# Substitutions in a nanobody against a sucrose-phosphatase C-terminal domain-containing protein

The target is a sucrose-phosphatase C-terminal domain-containing protein from Sulfidibacter corallicola.

Target sequence: MEYQVRQEILDLHRFFQDWFNGVLPKNAASVQRLDRALNPQFRIVSPHGILTEKPRLMEGIEQAHGVHAGKGFRIWIDNVTCRQLSPDLMLATYEEWQESEGTKRGRVSSALFQKQVTAPNQVTWLHVHETWLPQSP

Starting nanobody, numbered sequentially along the chain: QVQLVESGGALVQPGGSLRLSCAASGFNIIFAFMRWYRQAPGKEREWVAGMSVLFDFTSYEDSVKGRFTISRDDARNTVYLQMNSLKPEDTAVYYCNVWDGGNYWGQGTQVTVSS

Modelled complex:
């Protein structure tokens, strides 16, 4: 399960990077990668403390297409640790770093995954909680 | 149902500052993609700034970057545009815009930068 979770974290953030850069076609087929990854009851808490449910996230993703195009935008993942909670349930903690126009900022996330054979990496995202990392010079 | 009401437009001297407000009703701005546009006399409407709380970004048109700041007050369901170091070229009607299952516009607020 850990291999699938690590791969899913990397792959979904590659999707977000490509989507925000406008590299992917702006259509339903491209967005399906996100839809297939997320459990129907998926929720995320942003670093601003705002809880968002899957339907609202899916409605908003189209509006975010290409918003970082031409800005040197990158996302990378660092320091992934996984903890098996049950045979079908894994908690991961990782850093997500974003860079745009030469400025970078990081967040640490706790993410809960469940086995799902029909998902892109055979795991679905159940919940994410994000916190800003301390700013560094 | 969905309403956007801009306010704060005024006559100011070059180098001055203004803060525009966009009071939103009929939806929650934390789930929306909020934008500011402007239209100068005889010109087409142009995008100025945008923000998404959901995807945690702000973005600016190049000519206002470093001078304008978009922000929000979630409790008042209001978006702001802080405009510093104003230039005559910033003279326009400023419009608030939202996408939330549809595209909606406010009526605009006039900003005039003149000696």
């Amino acid at each position: 399960m850990e291999y699938q979770v690590r791969q899913e974290i990397l792959d979904l953030h590659r999707f977000f990077q490509d989507w925000f850069n406008g590299v992917l076609p702006k259509n339903a087929a491209s967005v399906q990668r996100l839809d297939r990854a997320l459990n129907p009851q998926f929720r995320i808490v942003s670093p601003h403390g705002i809880l968002t449910e899957k339907p609202r996230l899916m409605e908003g993703i189209e509006q975010a297409h290409g918003v970082h195009a031409g800005k040197g935008f990158r996302i990378w993942i660092d320091n992934v640790t996984c903890r098996q909670l049950s045979p079908d349930l894994m908690l991961a903690t990782y850093e997500e770093w974003q860079e745009s126009e030469g400025t970078k900022r990081g967040r640490v996330s706790s993410a809960l995954f469940q086995k799902q054979v029909t998902a892109p990496n055979q795991v679905t995202w159940l919940h994410v909680h994000e916190t800003w990392l301390p700013q560094s010079p | 149902q969905v309403q956007l009401v801009e306010s704060g437009g005024a006559l100011v001297q070059p180098g001055g500052s203004l803060r525009l407000s966009c009071a939103a009703s009929g939806f929650n701005i934390i789930f929306a993609f909020m934008r500011w546009y402007r239209q100068a006399p005889g010109k087409e409407r142009e995008w100025v700034a945008g923000m998404s709380v959901l995807f945690d970004f702000t973005s600016y048109e190049d000519s206002v970057k470093g001078r304008f700041t978009i922000s929000r007050d979630d409790a008042r369901n209001t978006v702001y545009l802080q405009m510093n170091s104003l230039k005559p070229e910033d003279t326009a009607v400023y419009y608030c815009n939202v996408w939330d299952g549809g595209n909606y516009w406010g009526q605009g607020t006039q900003v005039t930068v003149s000696s």

Every structure and binding effect described here is computed, not measured.

1. The nanobody substitution F55->I is predicted to underperform the starting design. It exchanges an aromatic ring in CDR2 for a smaller, branched side chain. Neither design can be placed reliably on the target, so contacts cannot explain the loss. The starting design remains the incumbent, the best so far.

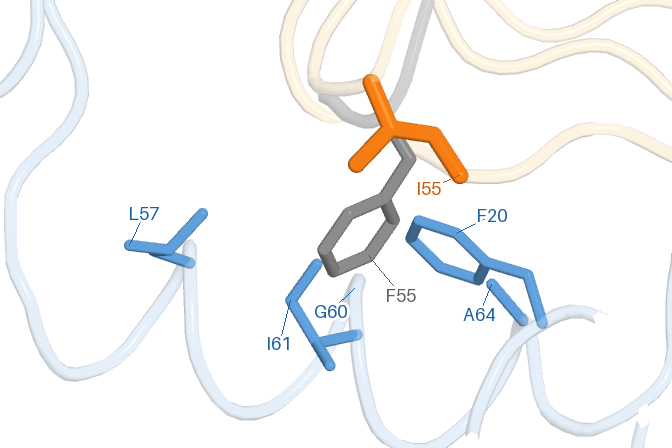
F55->I is shown near target F20, L57, G60, I61 and A64, with the old side chain gray, the new one orange and target residues blue. Only one of the repeated predictions is pictured each time, with dashes for its possible hydrogen bonds; the text follows the consensus of the predictions, so the two can differ.

2. The F57->Y/D100->Y variant is expected to bind more tightly than the incumbent. A credible binding pose now emerges: Y57 in CDR2 rests against target V67 and H68, while Y100 in CDR3 packs against target R56 and hydrogen-bonds to it. Tyrosine offers arginine both a flat face and a polar group, which may help settle the pose, although neither substitution can be credited alone. Both are carried forward.

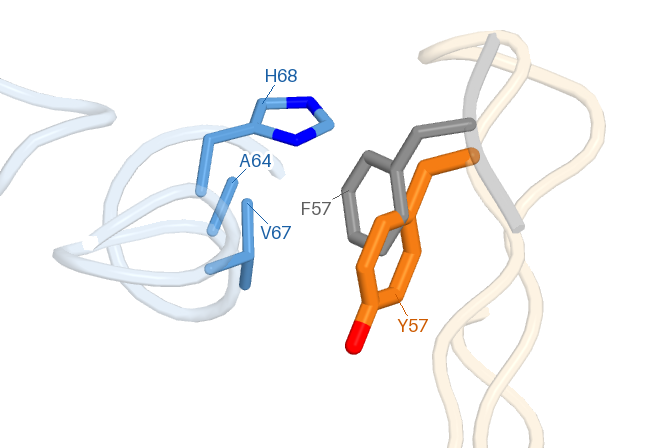
F57->Y is shown with target A64, V67 and H68.

3. Should the binder carry D56->E, its predicted affinity holds roughly steady. In CDR2, D56 hydrogen-bonds to target H48, forms a salt bridge with target R105 and touches target W132. The longer glutamate keeps that last contact but pairs with target R107, and binder T58 gains a backbone hydrogen bond to target K71. The exchange appears to be even, and D56 stays.

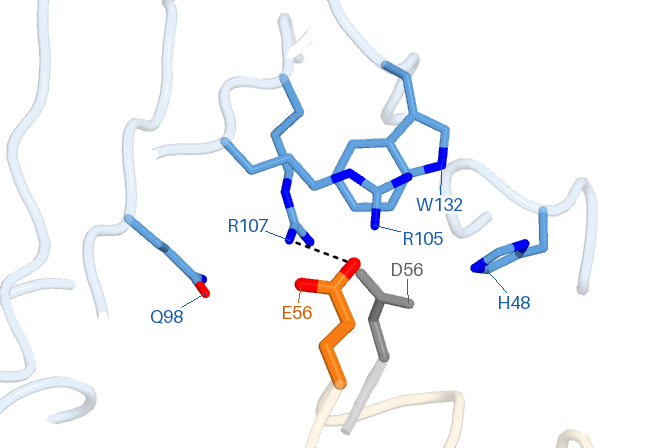
D56->E is shown with target H48, R105, R107 and W132.

4. In the F31->L/G101->A variant, modelled recognition of the target about equals the incumbent's. In CDR1, F31 reaches target I50 and R56, whereas leucine reaches only I50. In CDR3, alanine loses the backbone hydrogen bond from G101 to target E59 and only grazes the surface. Contacts are both gained and lost in CDR2, so opposing effects may cancel. Neither substitution is kept.

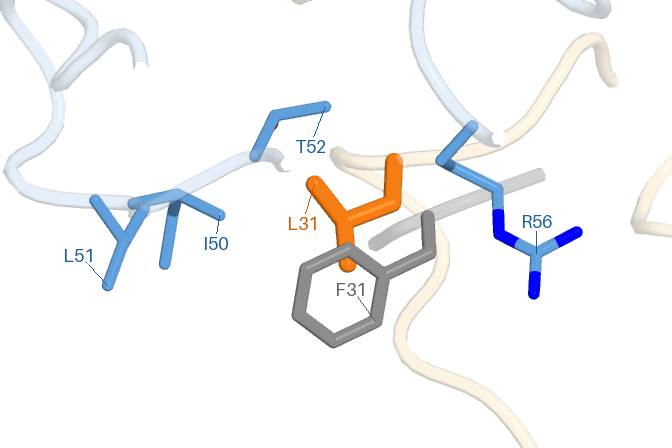
F31->L is shown with target I50, L51, T52 and R56.

5. Predicted affinity for the I30->V/F31->I variant stays about the same. Both smaller CDR1 side chains still meet target I50, though position 31 lets go of target R56. Binder V53 gains a contact with target H48, while binder D56 and S59 lose hydrogen bonds. The patch around target I50 seems to accept several hydrophobic shapes. The incumbent stands.

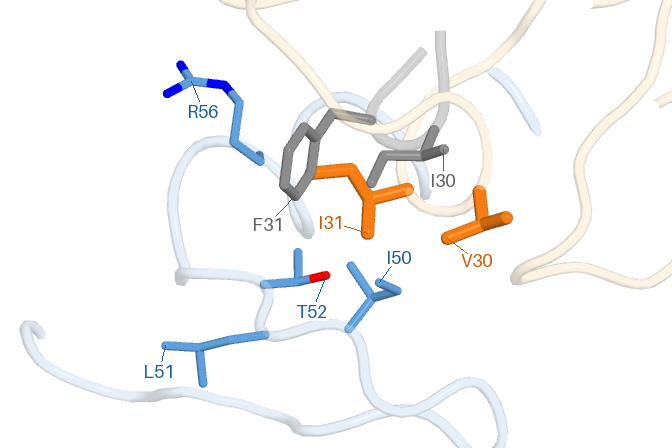
I30->V/F31->I is shown with target I50, L51, T52 and R56.

6. The pair F31->L/W99->F is predicted to outperform the incumbent. L31 keeps target I50 and releases target R56, while F99 in CDR3 lies against target Q63, as tryptophan does. Binder F55 gains a backbone hydrogen bond to target H68, although CDR2 gives up contacts with target T52 and L57 and a hydrogen bond to target H48. Since variant 4 also contains L31 and shows no gain, the smaller ring at 99 may be responsible, but it is not tested alone. Both substitutions are carried forward.

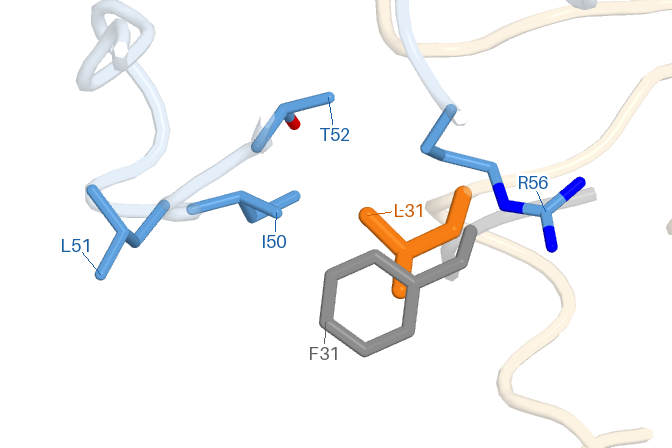
F31->L is shown beside target I50, L51, T52 and R56.

7. The I30->S/G101->D variant is expected to bind far less tightly than the incumbent. I30 normally covers target I50, and the G101 backbone hydrogen-bonds to target E59, but the variant has no reliable pose. Serine removes hydrophobic surface, and aspartate would put a negative charge beside a glutamate. Either could account for the loss, and both are discarded.

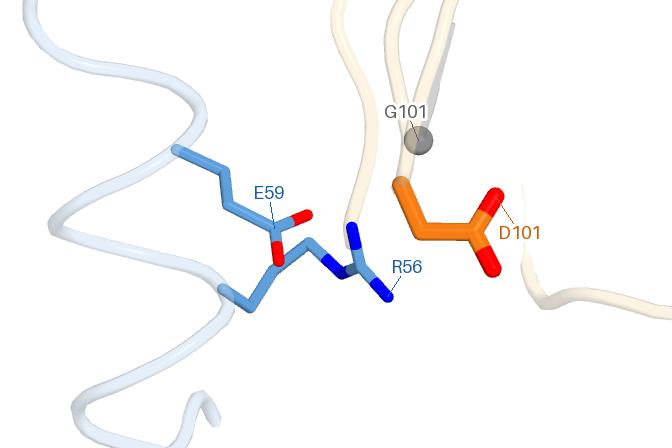
G101->D is shown with target R56 and E59.

8. Should the binder carry F99->I/G102->I, its predicted affinity rises. I99 keeps the packing against target Q63, so that contact needs no aromatic ring. Further along CDR3, G102 only brushes target E59, and I102 finds no lasting partner. These contacts do not explain the gain. The variant becomes the incumbent.

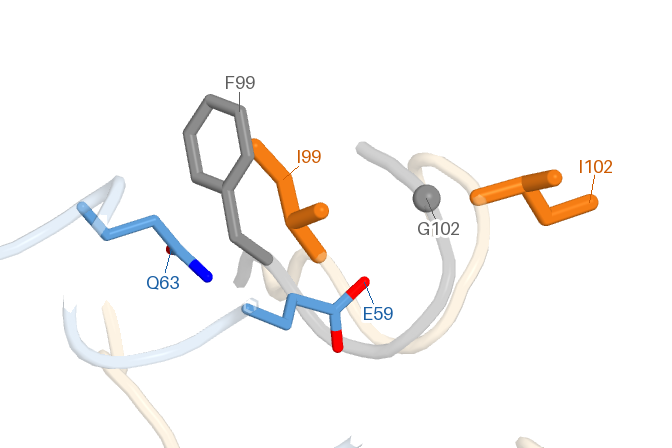
F99->I/G102->I is shown with target E59 and Q63.

9. In the L31->D/Y100->F variant, modelled recognition is far poorer than in the incumbent. Where L31 packs against target I50, aspartate merely skims target I50, T52 and R56, and binder F33 also loses target A64. F100 still meets target R56, as tyrosine does. A charge beside a hydrophobic patch is the likelier cause, though the missing hydroxyl at 100 may contribute. Neither substitution is kept.

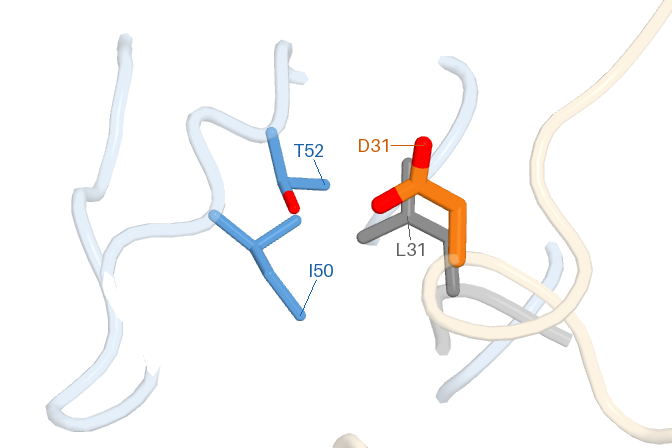
L31->D is shown with target I50 and T52.

10. Predicted affinity for the F55->L/Y57->W variant goes down sharply. F55 nestles among target F20, G60, I61 and A64, with its backbone hydrogen-bonded to target H68; leucine retains only I61. W57 meets target V67 as Y57 does, but binder F33 loses that same partner, and binder L31 and V53 also lose contacts. Leucine probably underfills the hydrophobic site, and tryptophan may crowd its neighbours. The incumbent is unchanged.

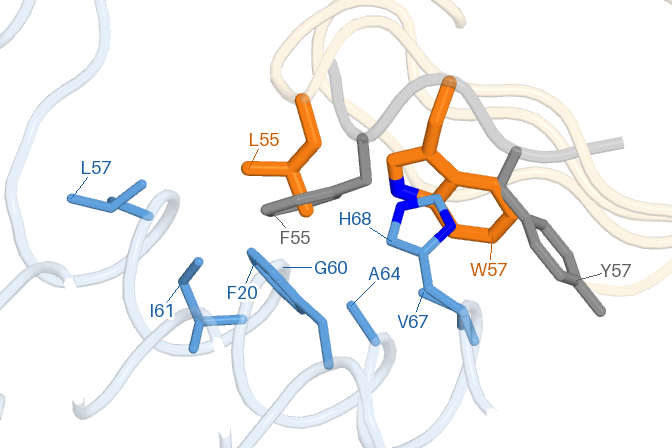
F55->L/Y57->W is shown with target F20, G60, I61, A64, V67 and H68.

11. The pair D56->T/I99->F is predicted to underperform the incumbent by a wide margin. Aspartate and threonine at 56 both only graze target H68, while F99 keeps target Q63 and adds target E59. The contacts offer no clear reason for the loss, which could come from removing the charge, restoring the ring or both. D56 and I99 stay.

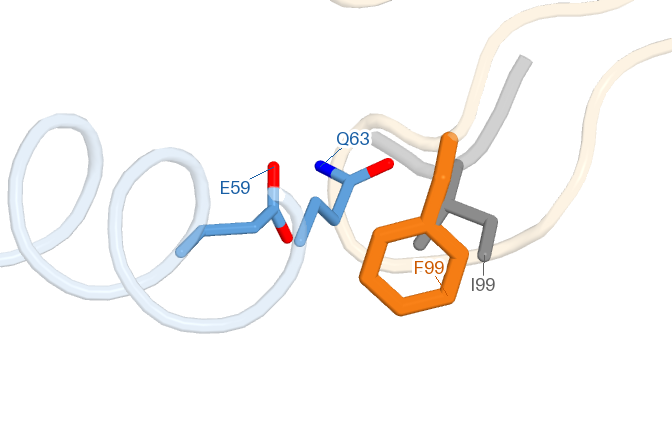
I99->F is shown with target E59 and Q63.

12. The R35->Y/F55->G variant is expected to bind much more weakly than the incumbent. It no longer settles into a dependable pose. Tyrosine replaces the CDR1 arginine that hydrogen-bonds to target Q63, and glycine removes the ring that sits among target F20, G60, I61 and A64. Emptying that site is plausibly costly, but the two effects cannot be separated. Both substitutions are dropped.

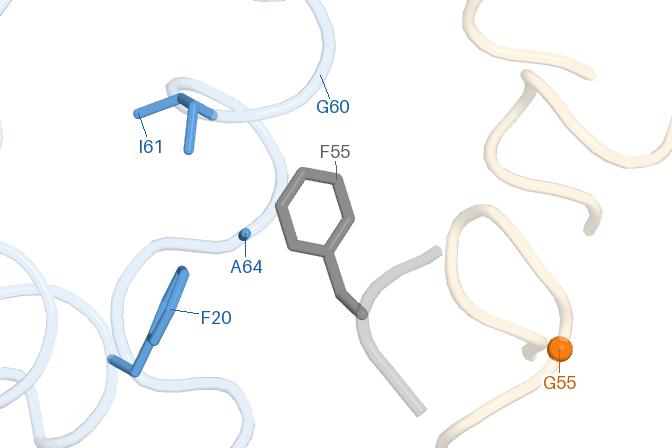
F55->G is shown with target F20, G60, I61 and A64, with the variant laid onto the earlier design's pose.

13. Should the binder carry Y100->N, its predicted affinity falls steeply. Y100 lies against target R56, and this single substitution leaves the nanobody without a reliable pose. Asparagine is polar but lacks a broad face, and phenylalanine preserves the contact in variant 9, so the ring appears to be what holds the arginine. Y100 is retained.

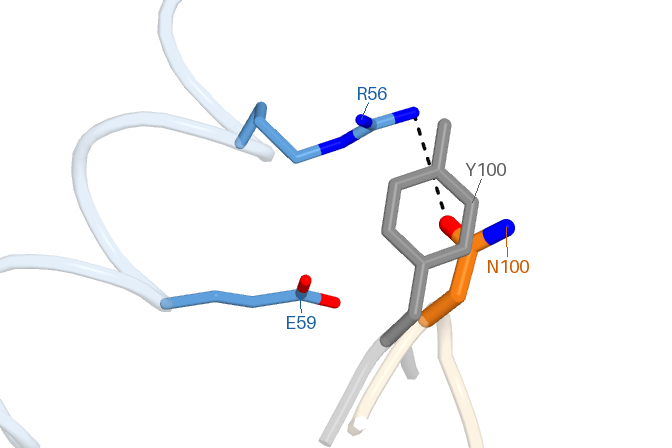
Y100->N is shown with target R56 and E59.

14. In the I102->G variant, modelled recognition improves on the incumbent's. I102 has no stable partner, and glycine itself only brushes target E59. The gains lie elsewhere: binder I30 reaches target H48, and binder I99 adds packing against target E59 and a backbone hydrogen bond to target Q63. Glycine may let CDR3 settle closer. This new incumbent differs from variant 6 only by F99->I, which isolates that substitution as a predicted benefit.

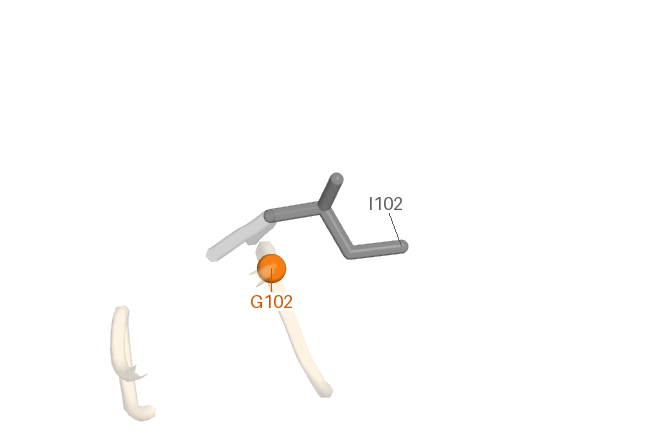
I102->G is shown with no target residue close enough to be drawn.

15. Predicted affinity for the F33->T/F55->I variant drops greatly. F33 in CDR1 spans target Q63, A64 and V67, whereas threonine reaches only Q63. I55 keeps target F20, G60 and I61 but loses target A64 and the backbone hydrogen bond to target H68. The pose shifts, and binder I30, L31 and I99 each lose a contact, suggesting that the rings help set the nanobody's orientation. The incumbent stands.

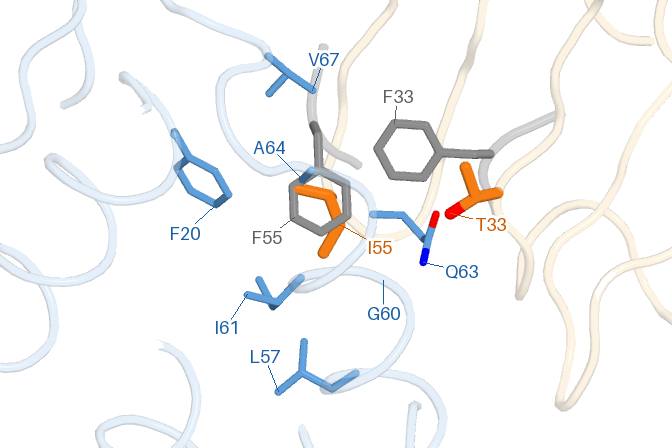
F33->T/F55->I is shown with target F20, G60, I61, Q63, A64 and V67.

16. The single substitution F33->T is predicted to underperform the incumbent. Threonine again keeps only target Q63, and the pose shifts, breaking the hydrogen bonds from binder R35 to target Q63 and from binder F55 to target H68. F33 therefore seems to matter in its own right. The loss is smaller than in variant 15, implying a further cost from F55->I, in agreement with variant 1. F33 stays.

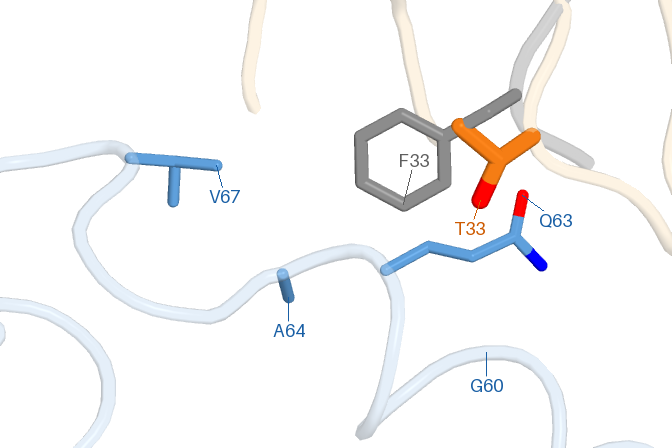
F33->T is shown with target G60, Q63, A64 and V67.

The best design overall is variant 14, which carries F31->L/F57->Y/W99->I/D100->Y. It is predicted to bind far better than the starting nanobody, and its interface is modelled with confidence.

Final sequence: QVQLVESGGALVQPGGSLRLSCAASGFNIILAFMRWYRQAPGKEREWVAGMSVLFDYTSYEDSVKGRFTISRDDARNTVYLQMNSLKPEDTAVYYCNVIYGGNYWGQGTQVTVSS

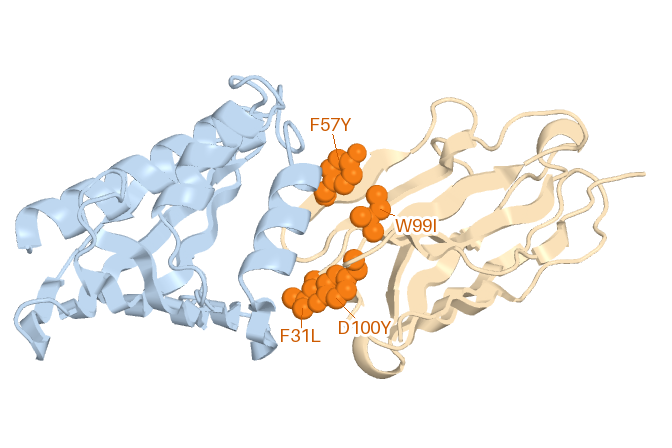
The whole final complex is shown with the target pale blue, the binder pale orange and the side chains that differ from the start as orange spheres.

The predictions favor a binder with three well-placed aromatic rings: F55 among target F20, G60, I61 and A64; F33 across target Q63, A64 and V67; and Y100 against target R56. Around them, they favor hydrophobic side chains at binder positions 30 and 31 to cover target I50, with some freedom of shape, and isoleucine over an aromatic residue at 99, beside target E59 and Q63. Glycine is preferred to isoleucine at binder position 102. The best model also keeps Y57 against target V67, R35 hydrogen-bonded to target Q63 and the G101 backbone bonded to target E59, though none of these is tested alone. The predictions argue against replacing the three rings with smaller side chains and, less certainly because the evidence comes from paired substitutions, against polar residues facing target I50 or an acidic one beside target E59.